Redesigning a nanobody against a bacterial lyase-family enzyme

The target was a catechol 2,3-dioxygenase-like lactoylglutathione lyase family enzyme from Bacteria, possibly just one domain of it, and the binder was a nanobody of 119 residues. Here are the two sequences we began with.

Target sequence: MSRVQAVDHLVVSVSDFAVSRKFYSGLFDFLGFEIMDEMPEAMGWSNGNTRFWIYQADQEGKKHPYRKGDIGFHHYAWSLNSRKDVDELQAWLERSGAEIADPAGEYYDDYYAVFFLDPDGMKLEGMHYGK

Starting nanobody: QVQLVESGGGLVQAGGSLRLSCAASGITDPVIFDGWYRQAPGKERELVAGILRVYDRTYYADSVKGRFTISRDNAKNTVYLQMNSLKPEDTAVYYCAAHVFTRVGTKYWGQGTQVTVSS

A model of the two together, with the target as the first chain:
């Protein structure tokens, strides 16, 4: 029995807010999230169950840009409703010019996923358990 | 009950100064952004200055940089806008806003205060 219901929200710092705002606005529109709030250098989205925020990194944070393999963030995954949704996410990623790290496909038995990068190279995943 | 109350507006000659205050009460959730917005007749409401509280980072619209200064007094729950070197194009109703971290993303607005800059 868990005392935790879910991940309520995730907040990430980004190197270039304008670039990341465009990427995440397109991504979250595709995923069916709505804008919660928007202000200079910060923005948040919600689907009613979970929420995601980006913040422009401060001057100190900009000295330490994210690199693949950094201690801390490895990747984040959204569970999608179907394999079709994973395939449609890949199609959207291709149209948007996003970097696809590993294309849509079955990676483990009953585990269908696509992996992609945000503008800072932070790894994201859309996945579905089942056929 | 949440209230944001602006004060300090009025009529001033070009080149003059005004200081707007926004006193907040009743907010129990974290404020993430304090904003001063303005709306001139026939124009869209625009953000003039703000504070992103996480980093204490200030923002200014290009049209007011170097002339306006936003600040906050935590003890009084009050946000200020010091407006110097006022120009006729600064004439507008000025609104303060608090963007609050809630499950739905809540914004609170003041009633607005008129600033009129005569030539």
């Amino acid at each position: 029995m868990s005392r935790v219901q879910a991940v309520d929200h995730l907040v990430v710092s980004v190197s270039d807010f304008a670039v990341s705002r465009k990427f995440y606005s397109g991504l979250f529109d595709f995923l069916g999230f709505e804008i919660m709030d928007e202000m200079p250098e910060a923005m948040g989205w919600s689907n009613g169950n979970t929420r995601f925020w980006i913040y422009q990194a401060d001057q100190e944070g900009k000295k330490h840009p994210y690199r693949k393999g950094d201690i801390g963030f490895h990747h984040y995954a959204w569970s999608l409703n179907s394999r079709k949704d994973v395939d449609e996410l890949q199609a959207w990623l291709e149209r948007s010019g996003a970097e696809i790290a590993d294309p849509a496909g079955e990676y483990y038995d009953d585990y269908y996923a696509v992996f992609f990068l945000d503008p800072d190279g932070m790894k994201l995943e859309g996945m579905h358990y089942g056929k | 009950q949440v209230q944001l109350v602006e004060s300090g507006g009025g009529l001033v000659q070009a080149g003059g100064s005004l200081r707007l205050s926004c006193a907040a009460s009743g907010i129990t959730d974290p404020v993430i952004f304090d904003g001063w917005y303005r709306q001139a007749p026939g124009k869209e409401r625009e953000l003039v200055a703000g504070i992103l509280r996480v980093y204490d980072r200030t923002y200014y619209a290009d049209s007011v940089k170097g002339r306006f200064t936003i600040s906050r007094d935590n003890a009084k729950n009050t946000v200020y806008l010091q407006m110097n070197s006022l120009k006729p194009e600064d004439t507008a109703v000025y609104y303060c806003a608090a963007h609050v971290f809630t499950r739905v993303g809540t914004k609170y607005w003041g009633q607005g205060t008129q600033v009129t800059v005569s030539s």

Residues are numbered sequentially along each chain, not by an antibody scheme. Every structure here, and every gain, loss or tie, was estimated by computation; none was measured at the bench.

The site on the target mixed strands and loops. Its greasy part included M39, P40, A42, W53 and Y55. Around that sat acids, D8, D37, E38, E41 and D58, and a polar stretch from S46 through G48, N49 and T50 to R51. In the starting model, the binder's I32 and F33 from CDR1 and L52 from CDR2 covered the greasy part, with framework L47 and CDR2's Y59 against P40. The binder's R57 paired with the target's E41, and in CDR3, R103 paired with D8 and K107 with D37. Each variant below was compared with the baseline, meaning the best design so far.

The first variant made two swaps, L to V at position 52 in CDR2 and K to D at position 107 in CDR3. Together they were predicted to be severely harmful, and the baseline stayed. L52 had rested against the target's M39, A42 and Y55, while K107 had formed a salt bridge with D37. The new complex was not modelled confidently enough to read its contacts. An acid at 107 would probably repel D37, but the pair can't be separated.

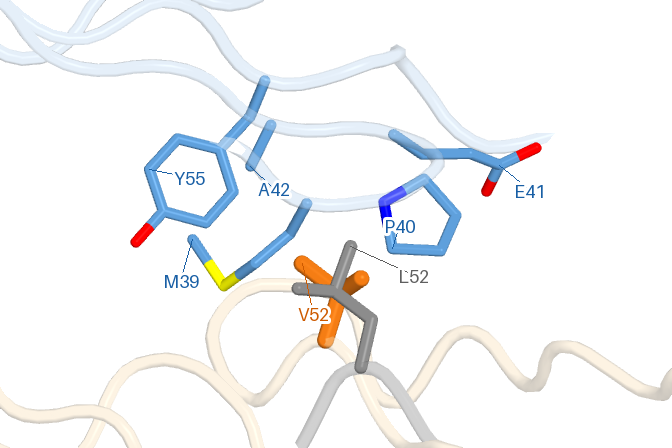
Close-up of L to V at position 52 in the binder, old side chain gray and new one orange, with target residues M39, P40, E41, A42 and Y55 in blue. Each close-up shows one of several predicted models, with close polar atoms joined by dashes; the text follows the consensus of the predictions, so the two can differ.

Next came V to N at position 54 in CDR2 with F to W at position 101 in CDR3. The pair was predicted to be harmless but no better, so the baseline stayed. N54 exchanged V54's greasy contact with the target's Y55 for a hydrogen bond. W101 kept F101's three neighbors, H9, R51 and W53, probably because one aromatic ring can stand in for another. The binder's own Y55 lost its contact with D58.

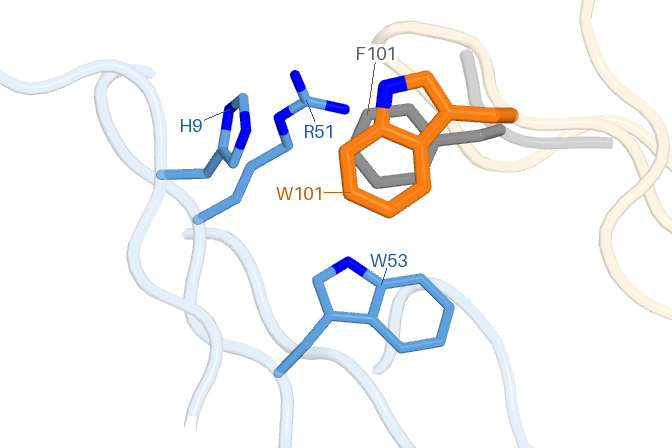
Close-up of F to W at position 101 in the binder, with target residues H9, R51 and W53.

Another variant carried a single swap, R to W at position 103 in CDR3. It was computed to be neutral, and the baseline was kept. R103 had made a salt bridge with the target's D8. W103 gave that up and lay across S46, G48, N49, T50 and R51 instead. A likely reading is that broad aromatic contact made up for the lost charge pair.

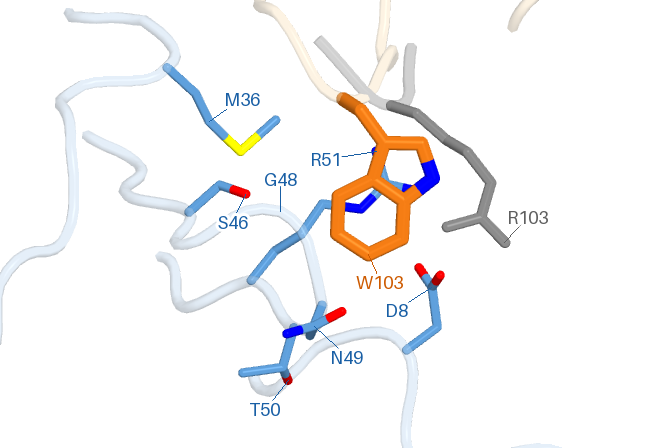
Close-up of R to W at position 103 in the binder, with target residues D8, M36, S46, G48, N49, T50 and R51.

Then F became Y at position 33 in CDR1, which made no predicted difference worth carrying forward. Both side chains sat on the target's M39 and P40, so the added hydroxyl seems to have been tolerated there. Elsewhere, R103 gained a hydrogen bond to the backbone of G48, while L52 lost its contact with M39.

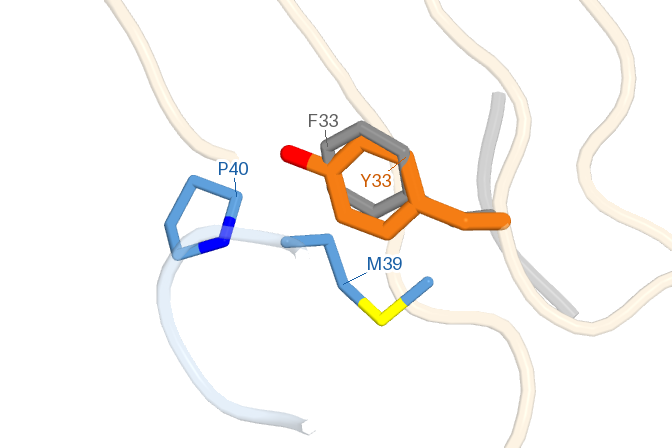
Close-up of F to Y at position 33 in the binder, with target residues M39 and P40.

Two CDR2 swaps followed, Y to N at position 55 and Y to L at position 59. The result was a large predicted loss, and the baseline stayed. Y55 had rested against the target's D58, and Y59 against P40. No reliable placement came out for either replacement. Both swaps removed an aromatic ring, which may be the trouble, though the blame can't be divided.

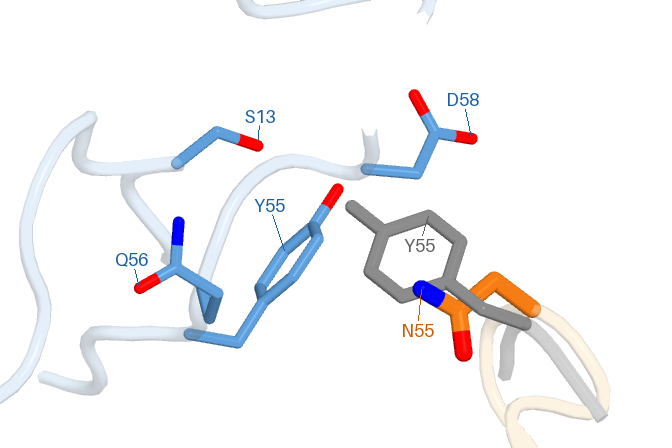
Close-up of Y to N at position 55 in the binder, with target residues S13, Y55, Q56 and D58.

The following variant paired R to W at position 103 with K to R at position 107, both in CDR3. This was a predicted gain, and the design became the new baseline. W103 again traded the salt bridge with D8 for contact with G48, N49, T50 and R51. R107 kept K107's salt bridge with D37 and added a hydrogen bond to the backbone of E38. Since W103 alone had been neutral, the gain points to R107 or to the combination, but R107 was never tried alone.

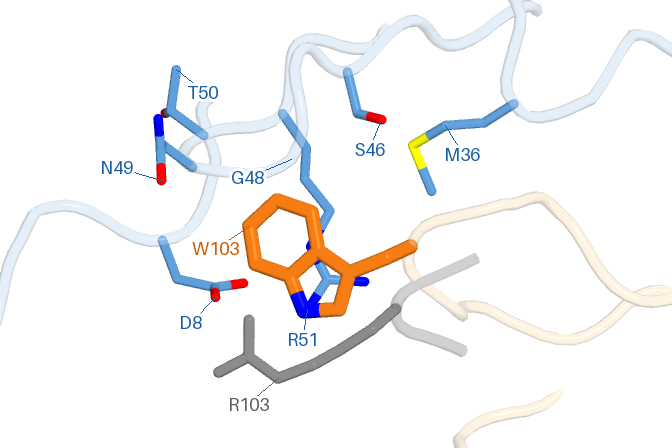
Close-up of R to W at position 103 in the binder, with target residues D8, M36, S46, G48, N49, T50 and R51.

On that baseline, V became E at position 54 and Y became W at position 59, both in CDR2. The pair was computed to be favorable and was carried forward. E54 still touched the target's Y55, and W59 still covered P40, now with a larger ring system. R57 regained its contact with Q56 and added a hydrogen bond to the backbone of A57. Nothing tells us which swap mattered more.

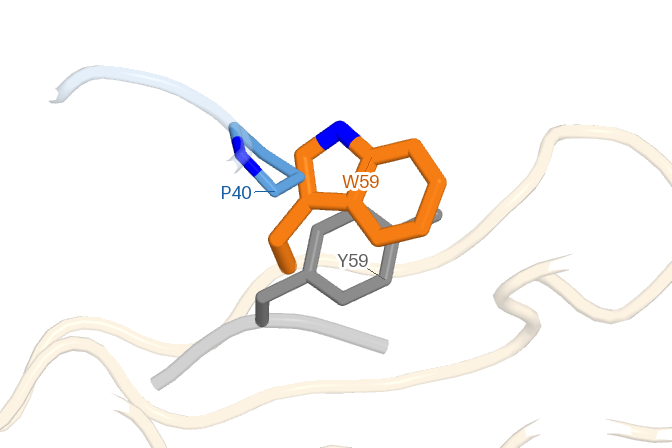
Close-up of Y to W at position 59 in the binder, with target residue P40.

Position 33 came up again, this time F to I on its own. It was predicted to be badly harmful, and the baseline was unchanged. F33 had lain on the target's M39 and P40; I33 could not be placed with confidence. As Y had been tolerated here, the position probably needs a flat aromatic ring, not just any greasy side chain.

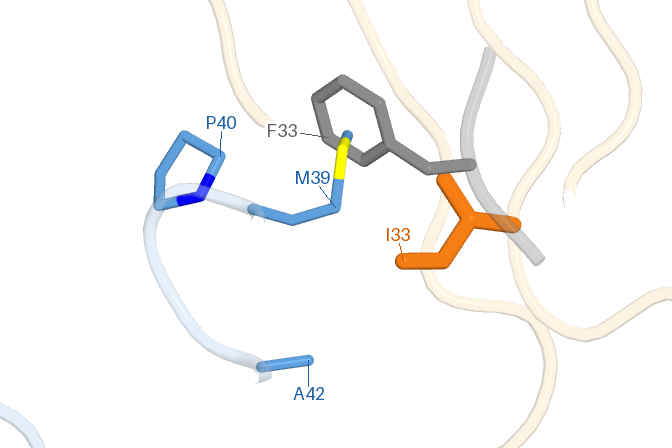
Close-up of F to I at position 33 in the binder, with target residues M39, P40 and A42.

A CDR2 pair came next, L to I at position 52 and Y to E at position 55. It was computed to be strongly unfavorable and was dropped. I52 kept the target's Y55 but lost M39 and A42. E55 put a negative charge near the target's D58, where repulsion is likely. E54 lost its contact too, and R57 lost its hydrogen bond to the backbone of A57.

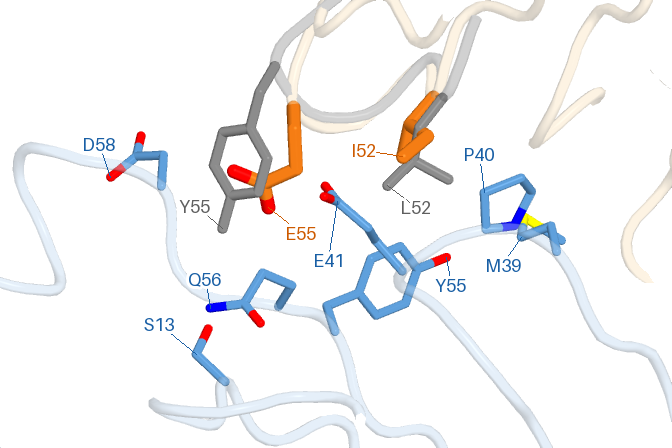
Close-up of L to I at position 52 and Y to E at position 55 in the binder, with target residues S13, M39, P40, E41, Y55, Q56 and D58.

The next variant combined L to A at position 52 with F to W at position 101. That was a predicted loss, plain but not extreme, and the baseline held. W101 kept the target's H9, R51 and W53, as before. A52 held no lasting contact, where L52 had reached M39, A42 and Y55. The small side chain is the likelier culprit, since W101 had been part of a neutral pair earlier.

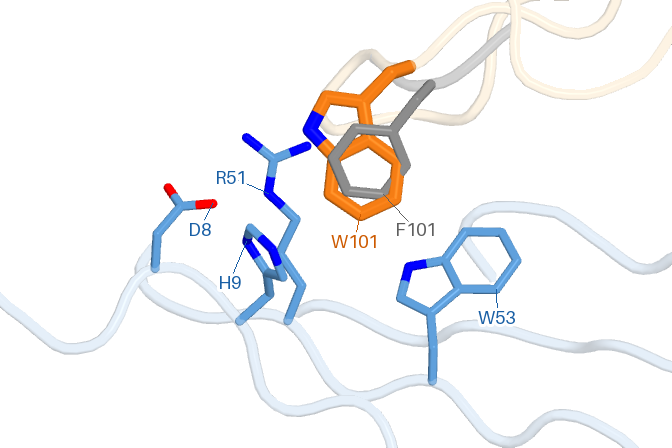
Close-up of F to W at position 101 in the binder, with target residues D8, H9, R51 and W53.

In CDR1, I became K at position 32 and F became Y at position 33. The outcome was a large predicted loss, and neither swap was kept. I32 had rested against the target's M39 and W53, but the new model was too uncertain to show where K32 or Y33 went. Y33 alone had been harmless on the earlier baseline, so suspicion falls on the charged K32 in a greasy spot.

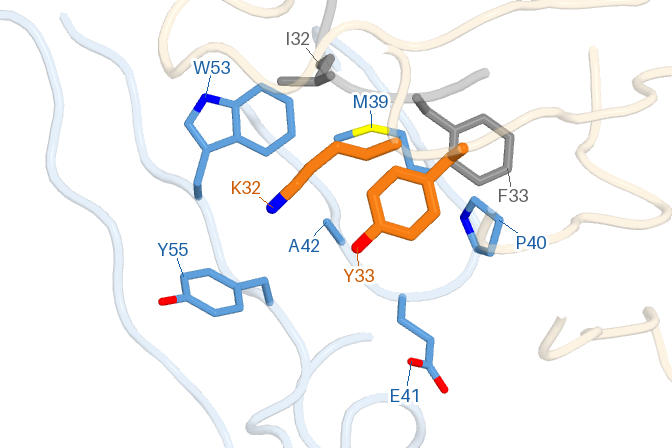
Close-up of F to Y at position 33 and I to K at position 32 in the binder, with target residues M39, P40, E41, A42, W53 and Y55.

Then I became F at position 32 and W became H at position 103. Together they were predicted to be very harmful, so the baseline remained. F32 kept M39 and W53 and even reached D37. H103 lost the whole surface W103 had covered, from S46 to R51, keeping only a hydrogen bond from its own backbone to R51. The smaller ring may explain much of the loss, but F32 can't be cleared.

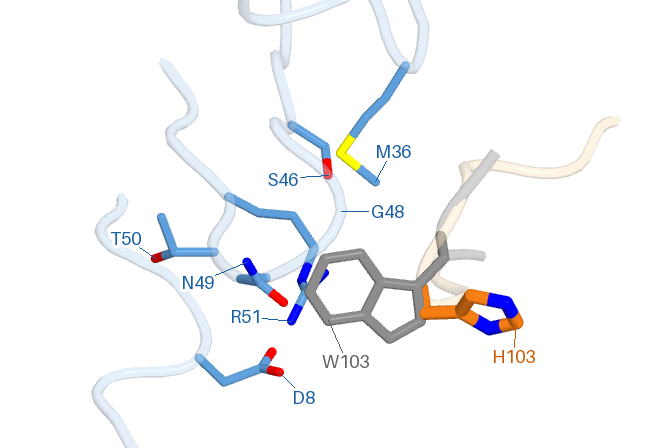
Close-up of W to H at position 103 in the binder, with target residues D8, M36, S46, G48, N49, T50 and R51.

Another pair put F in place of L at position 52 and F in place of H at position 99 in CDR3. It was computed to be deeply unfavorable, and the baseline stayed. H99 had made a hydrogen bond to the target's D37, which F cannot do. Neither new side chain had a trustworthy position, so the contacts offer no fuller explanation.

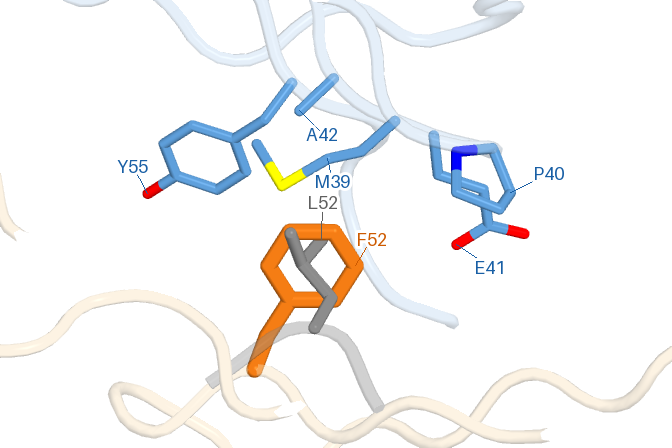
Close-up of L to F at position 52 in the binder, with target residues M39, P40, E41, A42 and Y55.

A single CDR3 swap followed, T to S at position 102. It was predicted to be helpful and became the new baseline. Residue 102 itself had only slight contact with the target's M36 and R51, before and after. The changes were next door: W103 gained a hydrogen bond to D8, and T106 gained one to the backbone of M36. Perhaps the smaller side chain let the loop settle differently, but the contacts don't prove it.

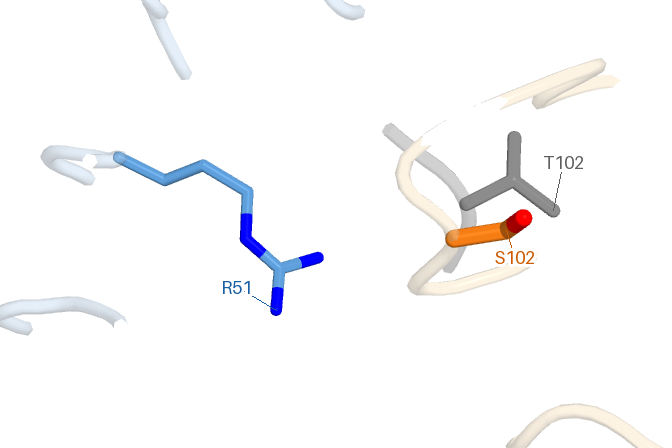
Close-up of T to S at position 102 in the binder, with target residue R51.

Next, T became I at position 106 and R became Y at position 107. This was a severe predicted loss, and the baseline was kept. I106 lost T106's hydrogen bond to the backbone of M36. Y107 kept the hydrogen bond to the backbone of E38 but, having no positive charge, lost the salt bridge with D37. Both losses are plausible causes.

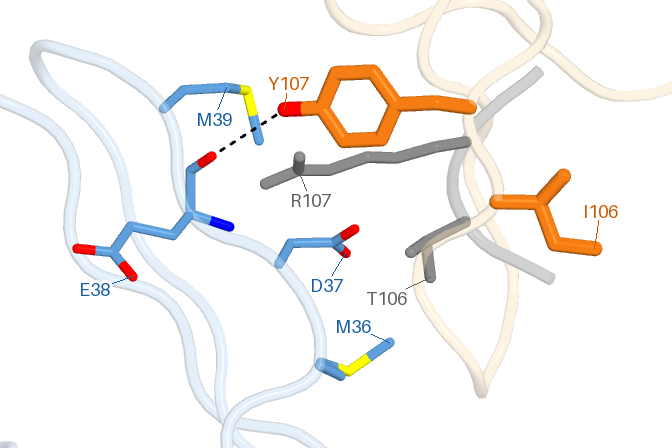
Close-up of R to Y at position 107 and T to I at position 106 in the binder, with target residues M36, D37, E38 and M39.

The same loop then took W to Y at position 103 and R to D at position 107. The pair was predicted to be highly damaging and was set aside. Y103 kept D8 and R51 but lost G48, N49 and T50. D107 replaced a salt bridge with a negative charge close to the target's D37, and that repulsion probably weighed heavily.

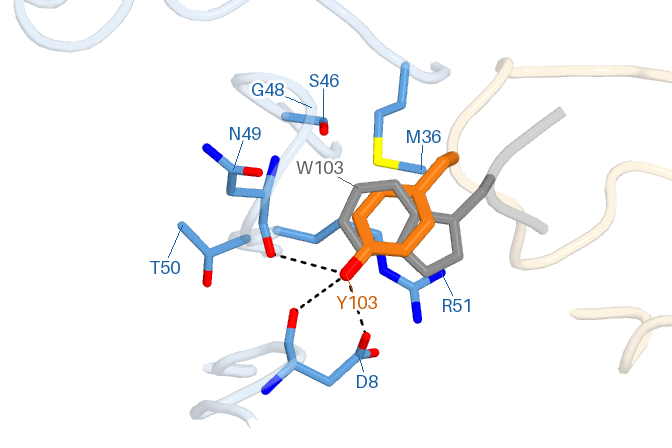
Close-up of W to Y at position 103 in the binder, with target residues D8, M36, S46, G48, N49, T50 and R51.

One more variant made a lone swap, L to N at position 52. It was computed to be unfavorable, by a plain margin, and the baseline stood. L52 had covered the target's M39, E41, A42 and Y55; N52 kept only Y55. A polar side chain probably suits this greasy patch poorly, and here no second swap shared the blame.

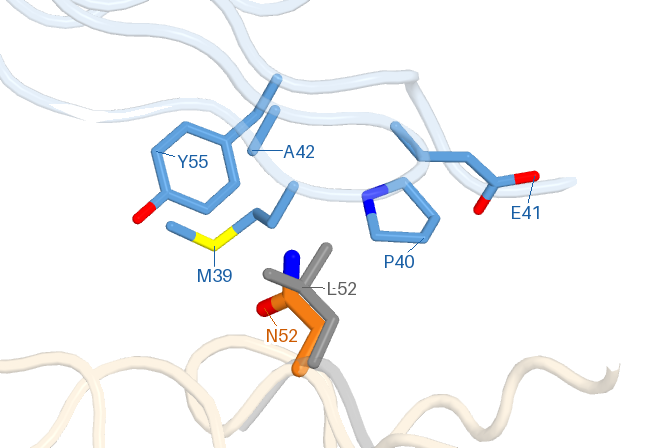
Close-up of L to N at position 52 in the binder, with target residues M39, P40, E41, A42 and Y55.

That left the T102S design as the overall best, with E54, W59, S102, W103 and R107 in place of the original residues. It was predicted to be far better than the start, with a confidently modelled interface, though whether it really binds is unknown.

Final nanobody: QVQLVESGGGLVQAGGSLRLSCAASGITDPVIFDGWYRQAPGKERELVAGILREYDRTWYADSVKGRFTISRDNAKNTVYLQMNSLKPEDTAVYYCAAHVFSWVGTRYWGQGTQVTVSS

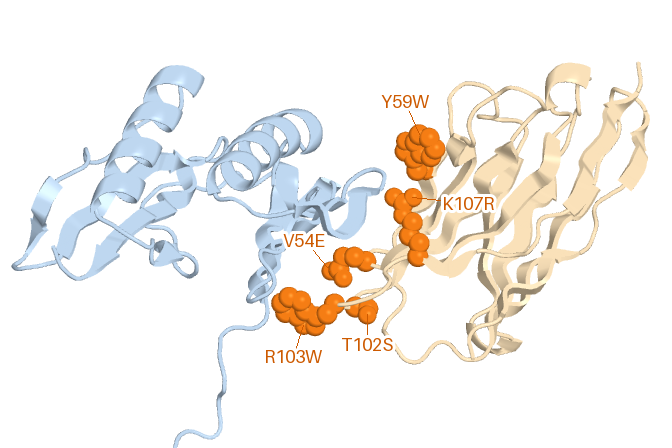
The whole final complex, target pale blue and binder pale orange, with the side chains that differ from the start as orange spheres.

So what does this target want from a binder? The predictions favor L at position 52, over M39, A42 and the target's Y55. All five replacements sat in losing variants, though only N was tested alone. They favor an aromatic ring at 33, where Y was tolerated and I was not, and a greasy I at 32, where K and F each lost in company. At 101, F and W made the same contacts, with no sign that W helps.

Facing D37, position 107 calls for a positive charge, and R is in the best design. D lost there twice and Y once, always with a partner swap. W at 103 suits the stretch from G48 to R51, while Y and H, also in pairs, fared badly. S at 102 earned its gain alone. H99 and T106 are best left in place, as their hydrogen bonds vanished in losing pairs.

In CDR2, W59 over P40 and E54 beside the target's Y55 arrived together and share their credit. The binder's Y55 looks worth keeping, and an acid there risks repulsion from D58. R57, paired with E41, was never varied. Above all, the predictions advise against negative charge facing the target's acids, and against shrinking or polar swaps where L52 covers the greasy patch.